The target was a DUF2007 domain-containing protein from Flavobacterium, possibly just one domain of it. The modelled binding site was a mostly helical surface, bordered by a short stretch of strand.

Target sequence: MGMMKVFSGGETLALTLQTKLEEAGVDTIVKNNVQTAKVSGAGAKGLAVEVFINEAYFAKANPVIEAFRMSLG

The binder was an antibody Fv, starting from: VH: QVQLVQSGAEVKKPGSSVKVSCKASGYTSDNSGISWVRQAPGQGLEYLGIIVPLFNIVNYNEKFKGRVTITADKSTSTAYMELSSLRSEDTAVYYCAREAFGYSGGGMGIDVWGQGTMVTVSS VL: DVVMTQSPLSLPVTLGQPASISCRSSQSLVGYFGVNLLYWFQQRPGQSPRRLIYKASNRDSGVPDRFSGSGSGTDFTLKISRVEAEDVGVYYCMQSIKGPITFGQGTKLEIK

In silico complex, binder last:
């Protein structure tokens, strides 16, 4: 039983997805690679904010993830 | 069972706008969206966009950006598609369709279609 | 955009004989847990489209078992084991892996 990545992209979208997943009762972990690079002095080009869930909760998360994916352009 | 009932056929002049309605009967939830697809006479299916209530976002096919507006009125369970600056090439049957999210009961993708609304654009 | 290519575009078939329709996508349609986000629709003359197959191989409720879907990744097939008169119409594949949703060009099935 492991963690799975369900989004990689801009911070605003990552936090939007996180909010809706948590409202649906699914705990998330957000890894902000852009912020980590800024703190260490490394460049942030090409880096993303990633959202993870425990794959055991995928059935509960899936309607939210699919709705989110279909709302993106 | 969900049914989608669309407004009636329309005849329009070039340069005008048309607004097609799609009333859902039965349950519609934040776990589904309403898509719009058109079909010109004798032609294939072309996706216009979707309204997704869970995120309160409309996602448009870029081909139609600037001419298509998709909205919904939750209190009446009705979605709308408005196409502006009409041309003769916009003559088509316009369908609304439900897009269900999740893997249960048929999963992702379009699963229920309205009866279609013929829009004819003639000079 | 994901390009969906069907073949053949015209499919005359003798009653009772099998029919096969191919659909190829320009990119993989595999989503989470290996699920192929590929769908088949039937449009009978004068009617709205009707979903036949979801997630590449699952028949919708009420669809006769003579219809089957197969394939994965970028190559998919819809088969009709024994064509009946009611099967006349246009068949479309559709992908939902990436927006915008796109359809194949359609395959017109006719009885010859």
């Amino acid at each position: 039983m492991g963690m799975m990545k369900v989004f990689s992209g801009g911070e605003t979208l990552a936090l939007t997805l996180q909010t809706k997943l948590e409202e649906a009762g699914v705990d998330t972990i957000v890894k902000n690679n852009v912020q980590t690079a800024k703190v260490s002095g490394a460049g942030a080009k090409g880096l993303a904010v990633e959202v993870f869930i425990n794959e055991a909760y995928f059935a509960k998360a899936n309607p939210v993830i699919e709705a989110f994916r279909m709302s993106l352009g | 069972q969900v049914q989608l009932v669309q407004s009636g056929a329309e005849v329009k002049k070039p340069g005008s706008s048309v607004k097609v309605s799609c009333k859902a009967s039965g349950y519609t939830s934040d776990n589904s969206g309403i898509s719009w697809v058109r079909q010109a006479p004798g032609q294939g299916l072309e996706y216009l966009g979707i309204i997704v209530p869970l995120f309160n976002i409309v996602n448009y096919n870029e081909k139609f950006k600037g001419r298509v507006t998709i909205t919904a009125d939750k209190s009446t369970s009705t979605a709308y598609m408005e196409l502006s600056s009409l041309r003769s090439e916009d003559t088509a049957v316009y369908y609304c369709a439900r897009e269900a999210f999740g893997y249960s009961g048929g999963g992702m993708g379009i699963d229920v279609w309205g009866q279609g609304t013929m829009v004819t654009v003639s000079s | 955009d994901v390009v969906m290519t069907q073949s053949p575009l015209s499919l005359p078939v003798t009653l009772g004989q099998p029919a096969s329709i191919s659909c190829r996508s320009s990119q993989s349609l595999v989503g989470y847990f290996g699920v192929n986000l590929l769908y088949w629709f039937q449009q009978r003359p004068g009617q709205s489209p009707r979903r036949l197959i979801y997630k590449a191989s699952n028949r919708d409720s009420g669809v006769p078992d003579r219809f089957s879907g197969s394939g994965s990744g970028t190559d998919f097939t819809l088969k009709i084991s024994r064509v009946e008169a009611e099967d006349v119409g246009v068949y479309y594949c559709m992908q939902s892996i990436k927006g915008p949703i796109t359809f194949g060009q359609g395959t017109k099935l006719e009885i010859k």

All structures and binding effects described here were computed, and none was measured. Binder residues carry a VH or VL label and are numbered sequentially along each chain; unlabelled residues belong to the target. Each candidate was made from, and compared with, the current lead, initially the starting Fv.

## Candidate 1

VH G102N, VH Y103L and VL I97E came together, and their predicted effect was strongly unfavorable for binding. Originally, the backbones of VH G102 and VL I97 hydrogen-bonded to E66 and R69 respectively, while VH Y103 rested against F58. The variant could not be placed reliably, so neither its contacts nor the responsible edit could be identified.

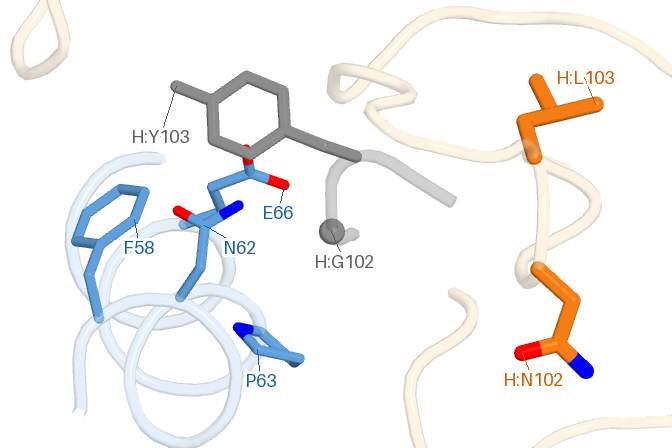
VH Y103L and VH G102N are overlaid on the earlier pose near F58, N62, P63 and E66, with old side chains gray, new ones orange and target residues blue. The close-ups each come from a single predicted structure, whose polar contacts are dashed; the text follows the consensus of the predictions, so the two can differ.

## Candidate 2

With VH G106D, the complex was predicted to form less readily. This CDR-H3 glycine had no stable target contact, and the variant's pose was uncertain, so contacts did not explain the loss. The loop may have needed glycine's flexibility or tolerated added charge poorly.

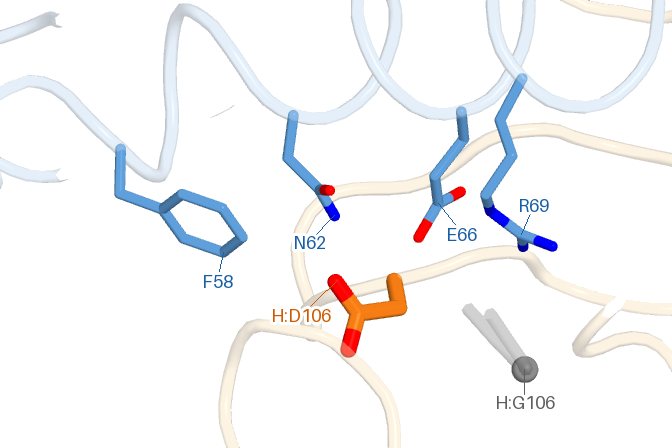
VH G106D is overlaid on the earlier pose beside F58, N62, E66 and R69.

## Candidate 3

The binder bearing VH E99F was predicted to engage the target more tightly, and became the current lead. The glutamate had only grazed M70, whereas phenylalanine settled against it. An aromatic ring probably suited methionine's nonpolar side chain better than a carboxylate did. The gain came despite VH N31 losing contact with P63 and VH N59 losing its hydrogen bond to the M70 backbone.

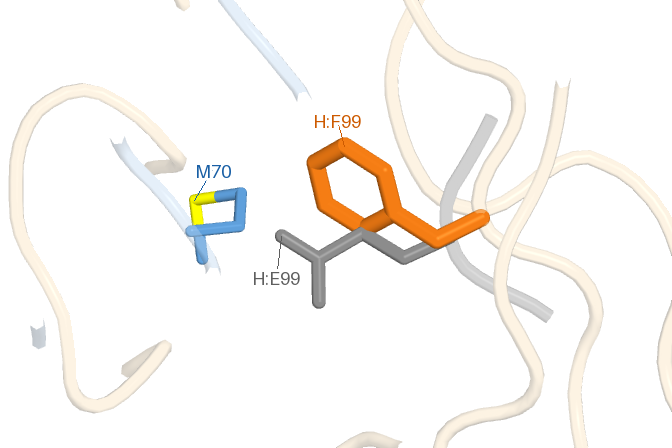
VH E99F is shown with M70.

## Candidate 4

The VL G99V variant was a keeper, with better computed binding. Glycine had scarcely reached M70 and G73, while valine made close contact with both, plausibly filling space beside the methionine. Elsewhere, VH N31 regained P63 and VH Y103 gained a backbone hydrogen bond to N62, although VH F101 lost contact with E66.

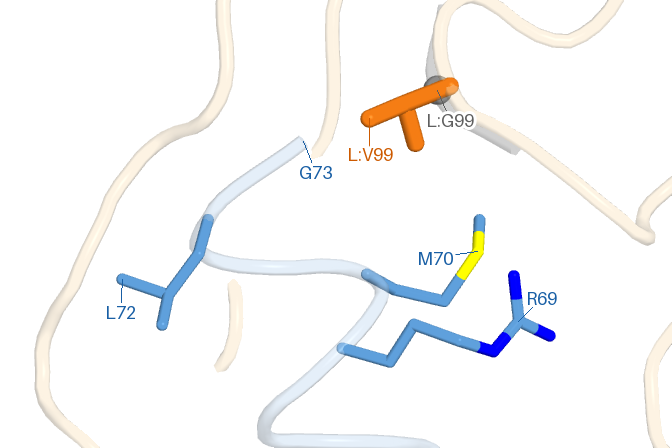
VL G99V is shown among R69, M70, L72 and G73.

## Candidate 5

The VH F101E variant's predicted grip was far looser than the current lead's. The phenylalanine had lain across P63, A67 and M70; the glutamate variant gave no dependable pose. Replacing the ring likely removed important packing and set a charge against a nonpolar patch, where shedding water would be costly.

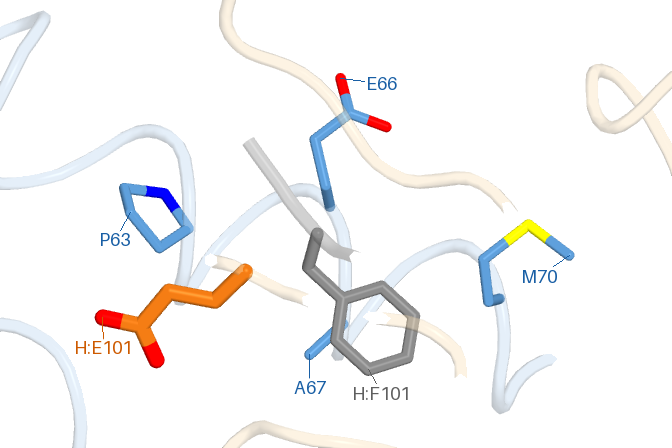
VH F101E is shown with P63, E66, A67 and M70.

## Candidate 6

For VL Y32R, the computed effect on binding was about neutral, and the current lead stayed. Tyrosine had contacted M4 and F58. Arginine kept F58 and formed a salt bridge with E66, but gave up M4 and approached the positive R69. Packing by VH N59, VH Y103 and VL F33 also diminished, so these costs may have cancelled the salt bridge.

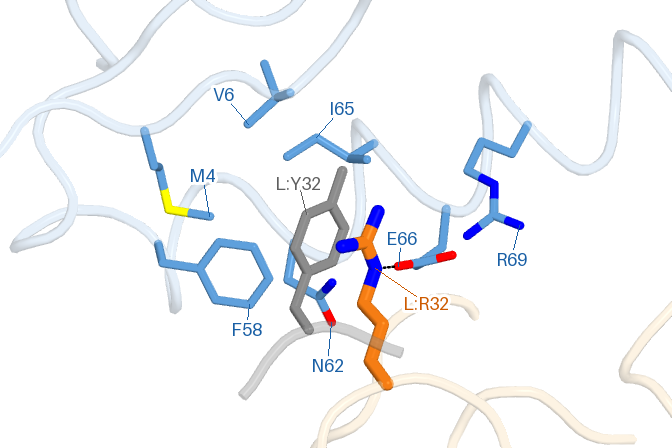
VL Y32R is shown with target residues including M4, F58, E66 and R69.

## Candidate 7

After VL S96T, the complex was expected to form about as readily, and the edit was set aside. Both residues hydrogen-bonded to R69 through their backbone, which probably explained why an extra side-chain methyl mattered little.

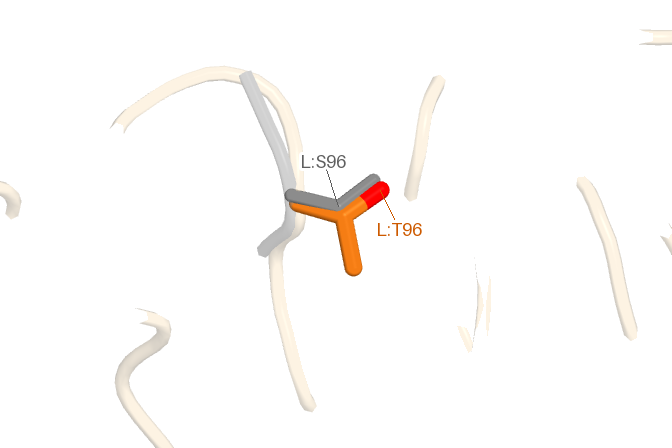
VL S96T is shown with no target residue near enough to draw.

## Candidate 8

Carrying VH N31L, the binder engaged the target about as tightly as the current lead in the prediction, so asparagine stayed. Both residues touched P63, and leucine's greater hydrophobicity brought no new partner.

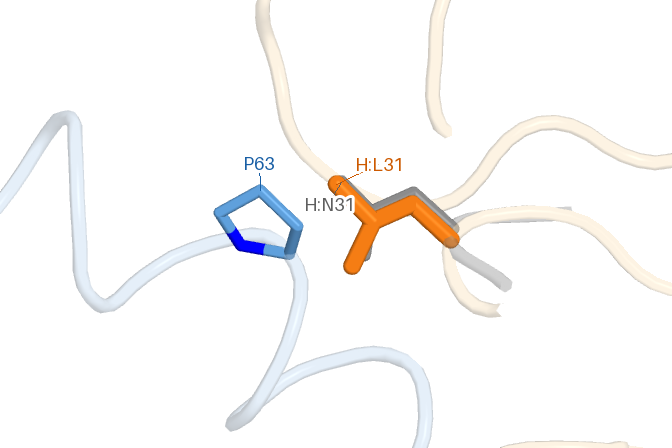
VH N31L is shown beside P63.

## Candidate 9

The VH I57K variant was kept, being predicted to bind better. Lysine lay against S71 as isoleucine had and formed no salt bridge, so its own contacts did not explain the gain. Elsewhere, VH V52 reached M70, VH F101 regained E66, and VL Y32 hydrogen-bonded to the V6 backbone. Meanwhile VH N59 lost S71, and VH Y103 lost its hydrogen bond to N62.

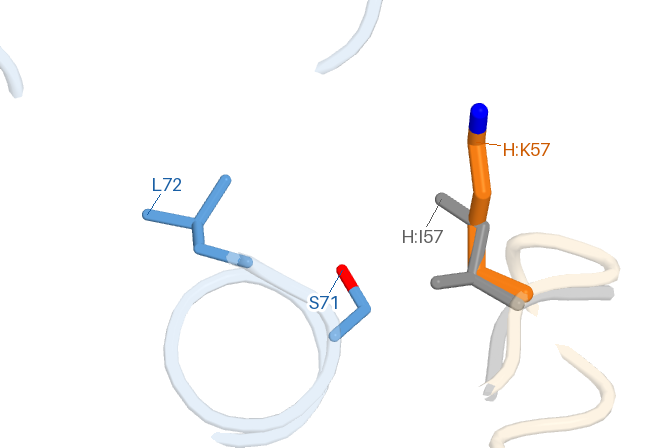
VH I57K is shown with S71 and L72.

## Candidate 10

The VH L54F variant's modelled grip was looser than before. Leucine had contacted V64; phenylalanine kept that contact and added packing and a backbone hydrogen bond with K20. However, VH N31 lost P63. The larger ring may have disturbed the neighboring fit, a reminder that added contacts need not improve a design.

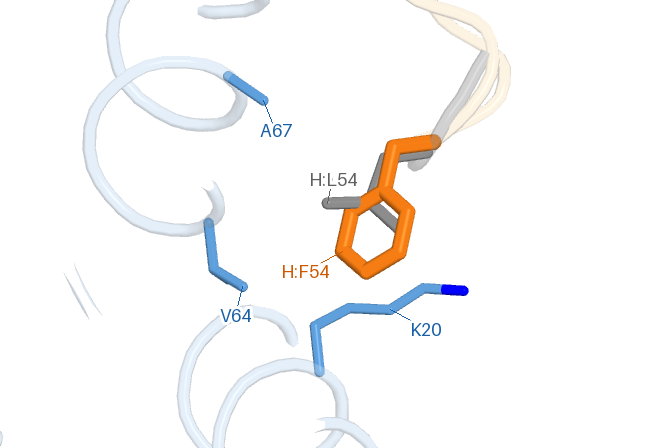
VH L54F is shown with K20, V64 and A67.

## Candidate 11

VH N31L was tried again, now alongside VH K57, and its predicted effect was roughly neutral. Leucine again simply took over the contact with P63, and was not carried forward.

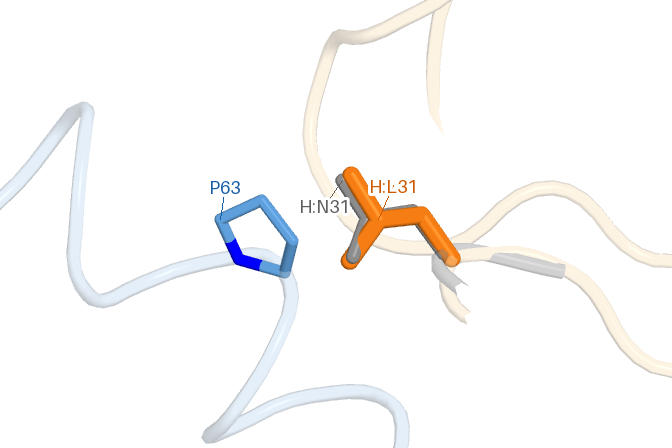
VH N31L is shown next to P63.

## Candidate 12

With VH N59E, VL F33I and VL I101M, the complex was predicted to form less readily. VH E59 lost asparagine's hydrogen bond to the L72 backbone and only brushed M70 and G73. VL I33 kept F58 but not M4, and VL M101 lost isoleucine's contact with M70.

Elsewhere, VH Y103 regained its hydrogen bond to N62, but VL S96 lost its bond to R69, VH V52 left M70, and VL Y32 left M4. Thinner coverage of both target methionines may have contributed, though no single edit could be blamed.

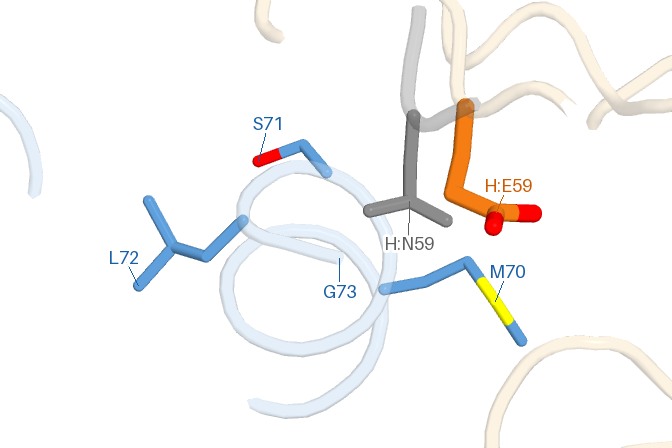
VH N59E is shown with M70, S71, L72 and G73.

## Candidate 13

The binder bearing VH D30S, VH Y103F and VL G31R was predicted to engage more tightly, and became the current lead. VH position 30 had no stable contact before or after. Where VH Y103 had touched N62, phenylalanine contacted F58, N62 and E66 and made a backbone hydrogen bond to N62. VL R31 reached the target as glycine had not, forming a salt bridge with E66, albeit near the like-charged R69.

VH V52 lost M70, and VL Y32 lost its hydrogen bond to V6. The new packing and charge pairing plausibly outweighed those losses, but the edits were not tested separately.

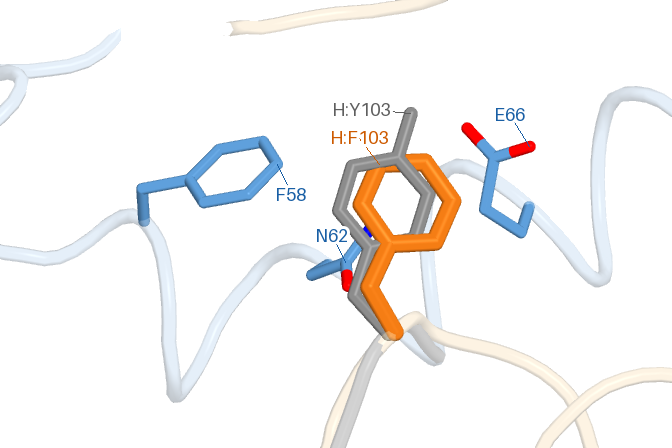
VH Y103F is shown with F58, N62 and E66.

## Candidate 14

The VH F55I variant's computed grip was far looser. Phenylalanine had spanned T16, K20, V64, A67 and F68, while isoleucine reached only K20, F68 and S71. The smaller, branched side chain apparently could not cover this broad patch. VH F103 also lost E66 and its hydrogen bond to N62, and new contacts from VH N59 and VH M108 did not compensate.

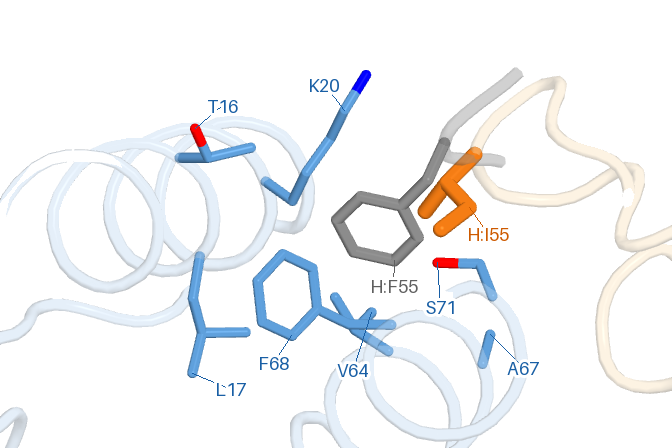
VH F55I is shown with target residues including T16, K20, V64, A67, F68 and S71.

## Candidate 15

VL F33Y brought no clear gain or loss in predicted binding, and the current lead stayed. Tyrosine kept phenylalanine's contact with F58 but lost M4, suggesting that this particular contact with M4 was dispensable.

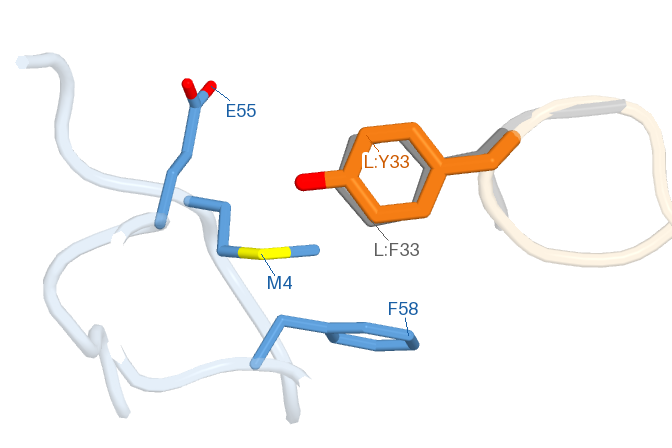
VL F33Y is shown with M4, E55 and F58.

## The resulting design

Candidate 13 was the best overall, with far better predicted binding than the start. It carried VH D30S, VH I57K, VH E99F, VH Y103F, VL G31R and VL G99V.

Its sequence: VH: QVQLVQSGAEVKKPGSSVKVSCKASGYTSSNSGISWVRQAPGQGLEYLGIIVPLFNKVNYNEKFKGRVTITADKSTSTAYMELSSLRSEDTAVYYCARFAFGFSGGGMGIDVWGQGTMVTVSS VL: DVVMTQSPLSLPVTLGQPASISCRSSQSLVRYFGVNLLYWFQQRPGQSPRRLIYKASNRDSGVPDRFSGSGSGTDFTLKISRVEAEDVGVYYCMQSIKVPITFGQGTKLEIK

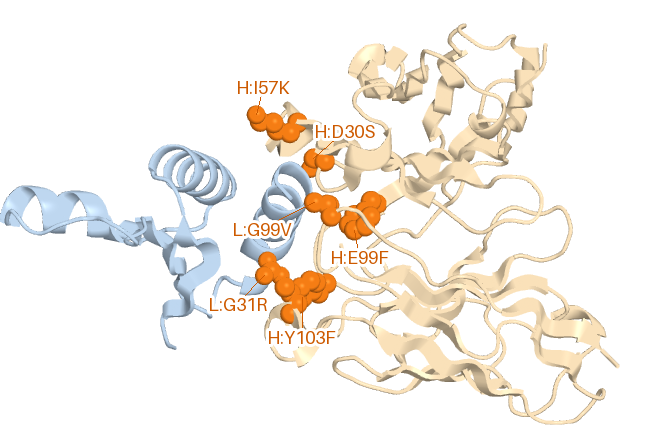
The whole final complex is shown with the target pale blue, the binder pale orange and side chains that differ from the start as orange spheres.

## What this target wanted

The predictions favored aromatic rings against the target's helices: VH F55 across T16, K20, V64, A67 and F68, and VH F101 across P63, A67 and M70. They also favored nonpolar side chains around M70, supplied by VH F99 and VL V99 alongside VL I101. Lysine was preferred to isoleucine at VH 57, for unclear reasons.

The best design met F58 with aromatics at VH 103, VL 32 and VL 33, and held R69 through the backbones of VL 96 and VL 97. It also paired VL R31 with E66, although that benefit was never isolated, and a similar salt bridge from VL 32 gave no net gain.

The predictions argued against acidic residues at VH 99, VH 101 and VH 106, against shrinking VH F55 to isoleucine, and against enlarging VH L54 to phenylalanine. The single edits tried at VH 31, VL 33 and VL 96 were tolerated but offered no predicted advantage.